Mutations in a nanobody against YcfA

The target was the predicted RNA-binding protein YcfA, of the HicA-like mRNA interferase family.

Target sequence: MSPRQFPVCSGTDVVRALEKCGFEVVATRGSHCKLRQFAEDETRTVIVPLHDTLAVGTLASIVRQAGRTSERLRDLL

Starting nanobody, numbered sequentially: QVQLQESGGGLVQAGDSLRLSCAASGRTIDDLFVGWFRQAPGKEREFVAASGLYGSYADSVKGRFTISRNNAKNTVYLQMNSLKPEDTAVYYCVAVPLEDDTPRTVPLKNLYWGQGTQVTVSS

In silico complex, binder last:
């Protein structure tokens, strides 16, 4: 079997996971949610589509946007 | 352009409370992601709190500090309760505009920073 991959997640599942990682929801525009975080050396911005099921490429992009928080985010998905 | 002015610092005793204010001009706080950092003498600057939908906090201040906002006064507040000597620091308000919808990082040096307000907690 392949190494661990992203589970099937909704946009709201991802938003909740990001909030647990210290991101704050700052806006919702249409079907997208914008979250931000003050980290030690930078701010980060993540945009999450609020679809019932996110594509694997979308999930991978969100994980990259989470920066150094991405390891914690993967554990919560 | 955004300008931030902190106020409300001072000298207090352990166990006391203070409320810091961060008055913004140039933009409405509805268009800003606002937070607080602090720097104690001889230490690195550290995150304290960020104002969003619910508020996020450093572990060292959870349950004692509360961030809030008053849009009519264009001001963000940090209510600091049960103060401890280790809370002694210069407290800085920071902001970044929300207008950028592209996911990216912004270095802390590129944020808007206030001048800082001193908080000193004696034991």
């Amino acid at each position: 079997m392949s190494p661990r991959q992203f589970p099937v997640c909704s946009g709201t599942d991802v938003v909740r996971a990001l909030e647990k990682c210290g991101f704050e929801v700052v806006a919702t525009r249409g079907s997208h949610c914008k979250l931000r975080q003050f980290a030690e050396d930078e701010t980060r911005t993540v945009i999450v589509p609020l679809h019932d099921t996110l594509a694997v490429g979308t999930l991978a992009s969100i994980v990259r946007q989470a920066g150094r928080t991405s390891e914690r985010l993967r554990d919560l998905l | 352009q955004v300008q931030l002015q902190e106020s409300g610092g001072g000298l207090v005793q352990a166990g006391d409370s203070l409320r810091l204010s961060c008055a913004a001009s140039g933009r409405t706080i509805d268009d800003l992601f606002v937070g607080w950092f602090r720097q104690a003498p001889g230490k690195e600057r550290e995150f304290v709190a960020a104002s969003g939908l619910y508020g996020s906090y450093a572990d060292s201040v959870k349950g004692r500090f509360t961030i809030s906002r008053n849009n009519a006064k264009n001001t963000v507040y940090l209510q600091m309760n049960s103060l401890k000597p280790e809370d002694t620091a210069v407290y800085y308000c920071v902001a970044v505009p929300l207008e950028d919808d592209t996911p990216r990082t912004v270095p802390l040096k590129n944020l808007y920073w206030g001048q800082g307000t001193q908080v000193t907690v004696s034991s």

Every structure and effect here was computed, and none was measured.

Trial 1. We begin with Pro97Gly, Arg104Lys and Pro107Phe in the nanobody's CDR3. Pro97 and Arg104 hydrogen-bonded through their backbones to the target's Arg36 and Thr45, respectively, while Pro107 grazed Asp41 and Glu42. Computed binding went down. No reliable pose emerged, though losing both prolines may have loosened the loop.

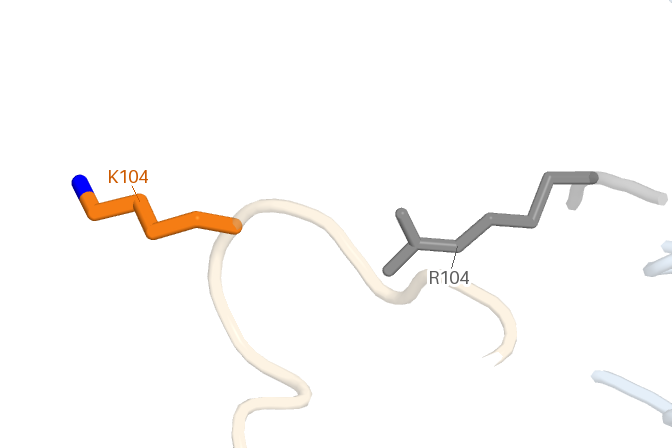
Arg104Lys overlaid on the earlier pose, with the old side chain gray and the new orange; target residues, blue elsewhere, are too distant to appear. The close-ups each come from a single predicted structure, whose polar contacts are dashed; the text follows the consensus of the predictions, so the two can differ.

Trial 2. Next came Leu53Arg, Pro97Leu and Arg104Pro. Leu53, in CDR2, touched the target's Glu24 and Val25, while the other two made the backbone bonds just described. Predicted binding improved, and all three were kept. Arg53 formed a salt bridge with the target's Glu19, Pro104 retained the pairing with Thr45, and Leu97 had no lasting contact. Charge matching and a stiffer loop may have outweighed lost bonds to the target's Lys34 and Arg29.

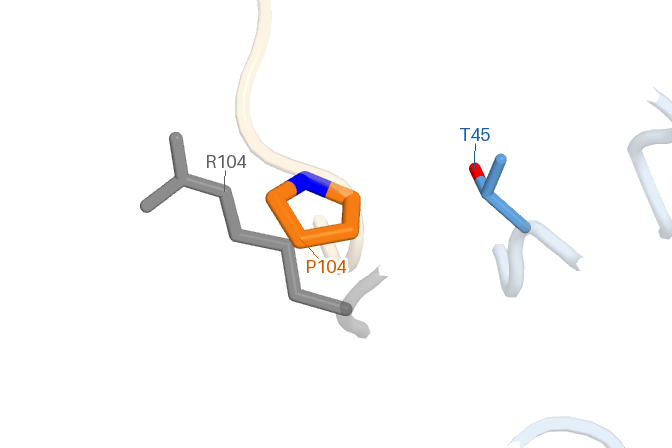
Arg104Pro beside the target's Thr45.

Trial 3. Gly55Met and Pro107Ile replaced a glycine whose backbone bonded to the target's Glu24 and the proline near Asp41 and Glu42. The pair was predicted to destabilize the complex greatly. The model found no dependable pose; perhaps position 55 had no room for a side chain.

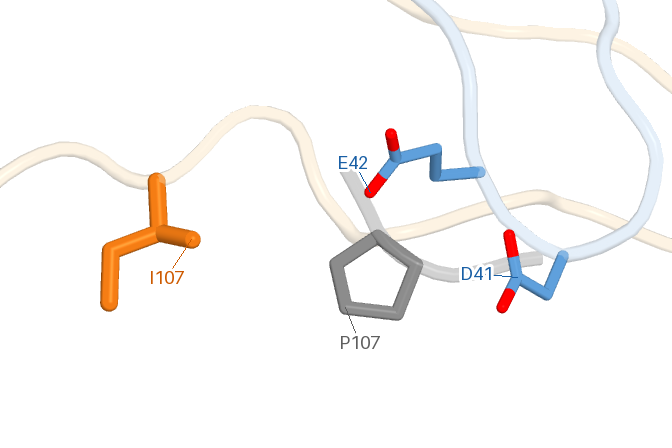
Pro107Ile overlaid on the earlier pose, near the target's Asp41 and Glu42.

Trial 4. Val34Met and Gly35Trp enlarged two CDR1 residues that only brushed the target's Phe38. Computed binding fell sharply. The pose became uncertain, possibly because the added bulk disturbed the nanobody's core or its seat for Phe38.

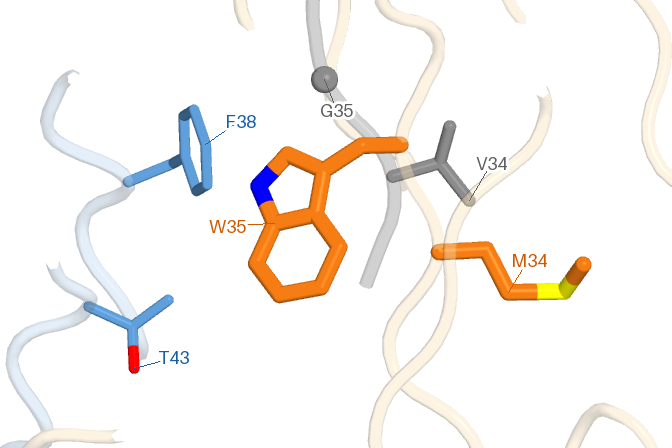
Gly35Trp and Val34Met with the target's Phe38 and Thr43.

Trial 5. Ala50Thr, Gly55Leu and Leu98Ile altered residues touching the target's Phe38, Glu24 and Val26, respectively. By the model, this variant was far less likely to bind. It had no trustworthy pose, which again cast suspicion on replacing Gly55, without isolating it.

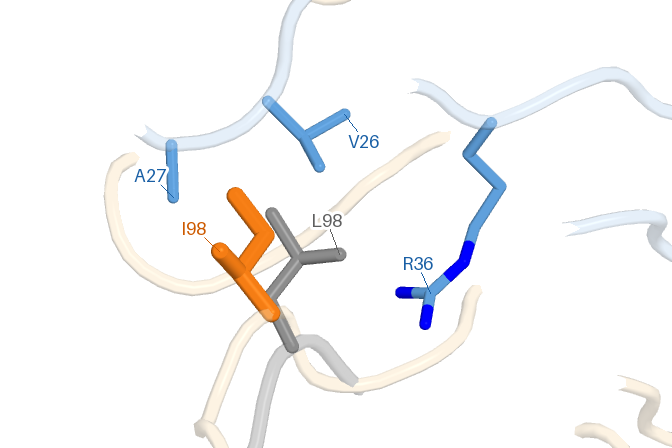
Leu98Ile with the target's Val26, Ala27 and Arg36.

Trial 6. Gly55Arg was paired with Leu111Phe. The glycine bonded to the target's Glu24, and the CDR3 leucine lay against Phe38 and Thr43. Predicted binding was greatly reduced, with no clear pose. Arginine might seem suited to a neighboring glutamate, but crowding at either position could have overridden that attraction.

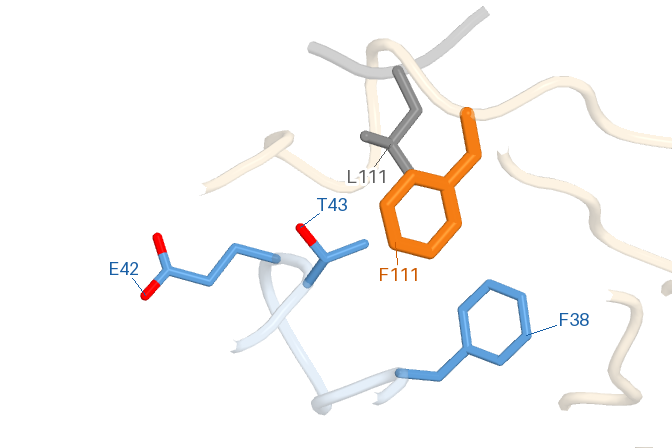
Leu111Phe with the target's Phe38, Glu42 and Thr43.

Trial 7. Now consider Val34Phe, Ala50Gly and Ser56Thr. Val34 skimmed the target's Phe38, Ala50 rested against it, and Ser56 hydrogen-bonded to Gly22 and Glu24. The combination was computed to be unfavorable. Gly50 lost touch with Phe38, Phe34 added no contact, and both Thr56 and Gly55 lost their bonds to the target. Poorer packing and weaker CDR2 anchoring were both plausible causes.

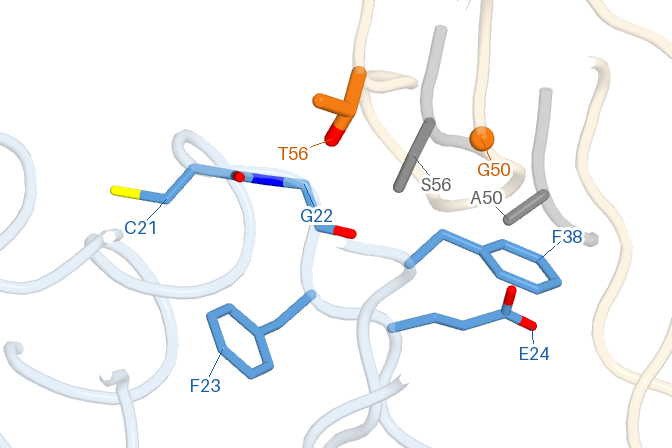
Ser56Thr and Ala50Gly with the target's Cys21 through Glu24 and Phe38.

Trial 8. Leu98Asn and Pro103Tyr changed CDR3 where Leu98 leaned on the target's Val26 and Pro103 now scarcely reached Arg36. Computed binding went up, making this the best design so far. Asn98 hydrogen-bonded to Val26's backbone, and the backbone of the nanobody's 97–100 stretch gained bonds to the target's Lys34 and Arg36. Tyr103 covered the target's Thr45 and Ile47 and hydrogen-bonded to Gln65. Both side chains combined packing with polar bonding, which probably suited this mixed surface, although Ser56 lost its bonds to Glu24.

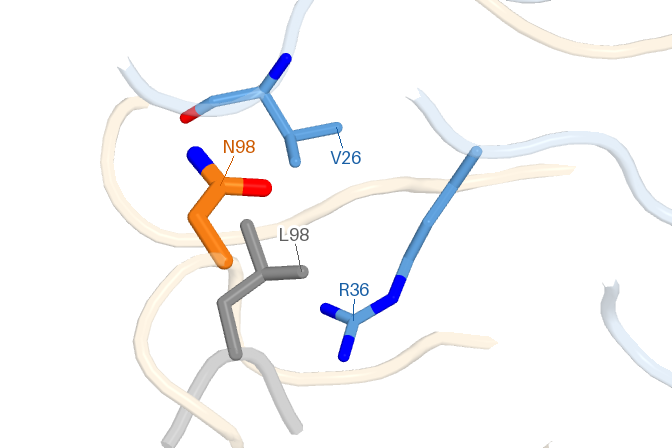
Leu98Asn with the target's Val26 and Arg36.

Trial 9. Phe33His, Tyr54Phe and Leu97Phe followed. Phe33, in CDR1, spread across the target's Glu24, Val26 and Arg36 through Phe38; Tyr54 touched Glu19, and Leu97's backbone bonded to Arg36. Predicted binding was reduced. His33 no longer reached Gln37, while the new phenylalanines preserved their predecessors' contacts. A smaller, more polar ring may have filled the patch less well, but the contacts changed too little to be sure.

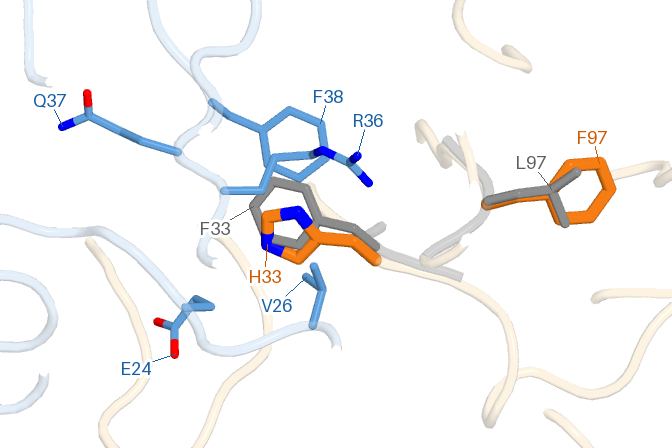
Phe33His and Leu97Phe with the target's Glu24, Val26, Arg36, Gln37 and Phe38.

Trial 10. Val106Ile and Leu108Ser came further along CDR3. Val106 paired backbones with the target's Thr43, and Leu108 lay against Asp41 and Glu42. These mutations were predicted to stabilize the complex and were carried forward. Ile106 kept the pairing, while Ser108 hydrogen-bonded to the backbone of the target's Glu40, Asp41 and Glu42. A small hydroxyl probably suited that acidic turn better than a greasy leucine, though Ile106 may also have contributed.

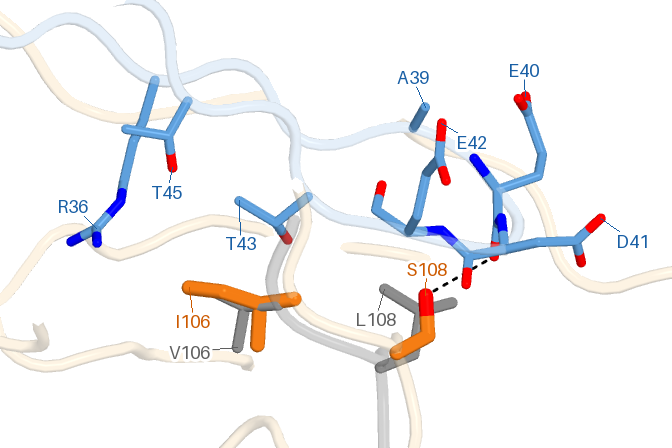
Leu108Ser and Val106Ile with the target's Arg36, Ala39 through Thr43, and Thr45.

Trial 11. We return to CDR2 with Tyr54His and Ser56Thr. Tyr54 now only grazed the target's Glu19 and Glu24, while Ser56 bonded to Gly22 and Glu24. Predicted binding was essentially unchanged, and neither was adopted. His54 stayed marginal, and Thr56 touched both of serine's partners, bonding to Glu24 through its backbone. This tolerance suggested that threonine alone did not explain trial 7.

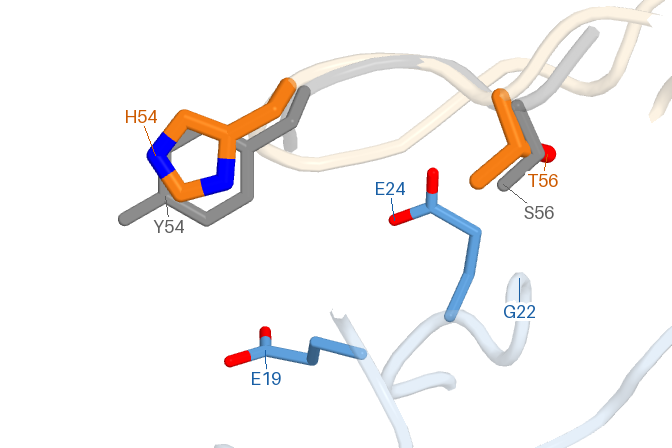
Ser56Thr and Tyr54His with the target's Glu19, Gly22 and Glu24.

Trial 12. Gly52Ala, Arg53Phe and Ser56Thr all lay by the target's Glu24, which Gly52 brushed, Arg53 bonded through its backbone, and Ser56 through its hydroxyl. Computed binding dropped steeply, and the pose was unresolved. Since Thr56 had just been tolerated, the likelier causes were crowding at 52 or lost positive charge at 53.

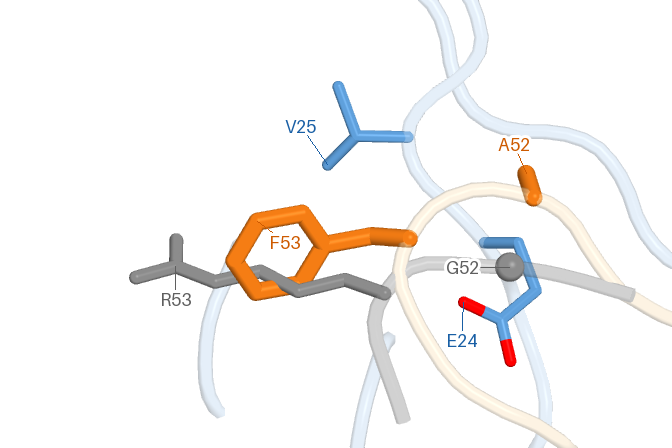
Arg53Phe and Gly52Ala overlaid on the earlier pose, with the target's Glu24 and Val25.

Trial 13. Next were Asn98Lys, Tyr103Ser and Leu111Tyr. Asn98 contacted the target's Val26, Lys34 and Arg36; Tyr103 met Thr45, Ile47 and Gln65; and Leu111 touched Phe38. The set was computed to be strongly unfavorable. Lys98 gained a salt bridge to Glu24 and Tyr111 a bond to Glu42, but the backbone bonds at 98 vanished and Ser103 gave up tyrosine's packing. Those losses probably dominated, and the nanobody's Lys62 also approached the target's like-charged Arg72.

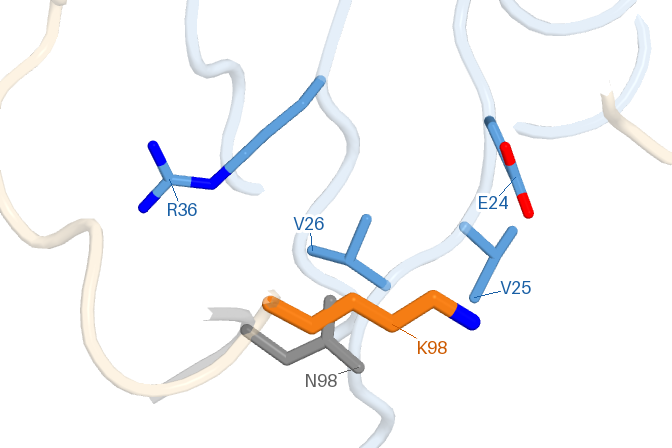
Asn98Lys with the target's Glu24, Val25, Val26 and Arg36.

Trial 14. Ser56Glu, Leu97Phe and Pro107Arg replaced residues beside the target's Gly22 and Glu24, Arg36, and Asp41 and Glu42, respectively. Predicted binding was much reduced. No convincing pose remained to inspect, but Glu56 could have been repelled by Glu24, and losing Pro107 could have relaxed CDR3.

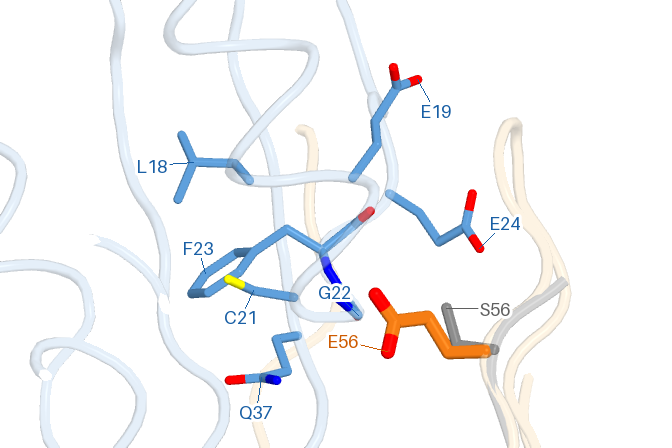
Ser56Glu overlaid on the earlier pose, with target residues including Glu19, Gly22 and Glu24.

Trial 15. Gly35Arg, Pro107Glu and Leu111Phe came together. Gly35 skimmed the target's Phe38, Leu111 pressed against it, and Pro107 bordered Asp41 and Glu42. The model made binding far less likely and settled on no pose. Crowding around Phe38 was one possibility, as was losing the proline, since every variant lacking it had fared poorly, whatever the replacement's charge.

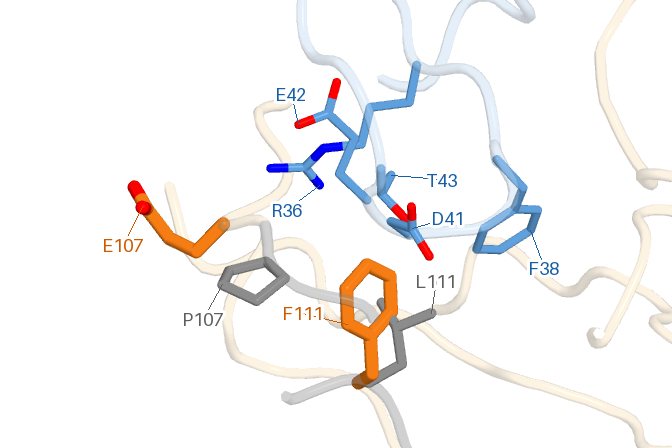
Leu111Phe and Pro107Glu overlaid on the earlier pose, with the target's Arg36, Phe38 and Asp41 through Thr43.

Trial 16. Phe33His, Asn98Gln and Ser108Tyr changed the ring over the target's Val26 and Phe38, the residue bonded to Lys34 and Arg36, and the serine at the acidic turn. Computed binding went down markedly. His33 bonded to Glu24 but lost Val26 and Gln37, and Gln98 lost Lys34. Tyr108 spread over Ala39 through Glu42 without the backbone pairing to Asp41. The new contacts apparently could not replace the old ones.

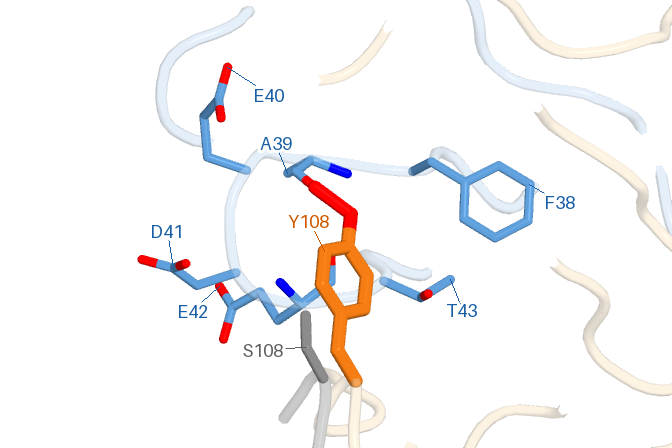
Ser108Tyr with the target's Phe38 through Thr43.

The overall best design came from trial 10 and carried Leu53Arg, Pro97Leu, Leu98Asn, Pro103Tyr, Arg104Pro, Val106Ile and Leu108Ser. Its predicted binding was far better than the starting nanobody's, with moderate confidence in the interface.

Final sequence: QVQLQESGGGLVQAGDSLRLSCAASGRTIDDLFVGWFRQAPGKEREFVAASGRYGSYADSVKGRFTISRNNAKNTVYLQMNSLKPEDTAVYYCVAVLNEDDTYPTIPSKNLYWGQGTQVTVSS

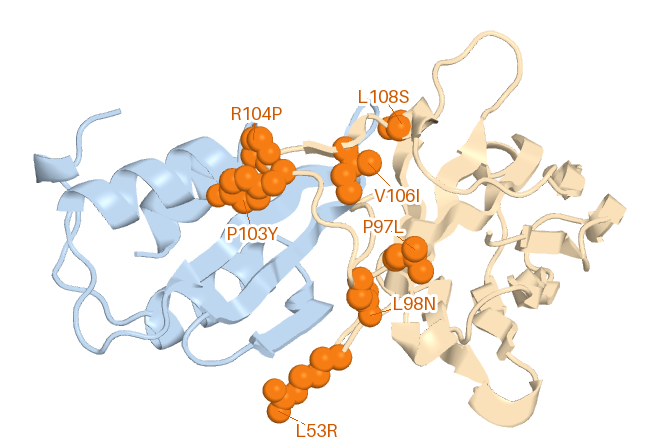
The final complex, with the target pale blue, the nanobody pale orange and the mutated side chains as orange spheres.

So what did this target want? The predictions favored a hydrophobic seat for its Phe38, built from the nanobody's Phe33, Phe37, Phe47, Ala50, Val94 and Leu111. They favored CDR3 pairing backbones with the target's Thr45 and Thr43 through Pro104 and Ile106, and bonding to Lys34 and Arg36 through the backbone at 97, 98 and 100. The preferred side chains were a short amide at 98, a hydroxyl-bearing ring at 103 and a small hydrogen-bond donor at 108. In CDR2, the backbones of Arg53 and Gly55 and the hydroxyl of Ser56 held the target's Glu24; the earlier salt bridge to Glu19 did not persist.

The predictions disfavored variants that replaced the nanobody's Gly35, Gly52, Gly55 or Pro107, put histidine at 33, enlarged 34 or 111, or placed an acid at 56. Because mutations always came in groups, these preferences remain inferences about individual positions.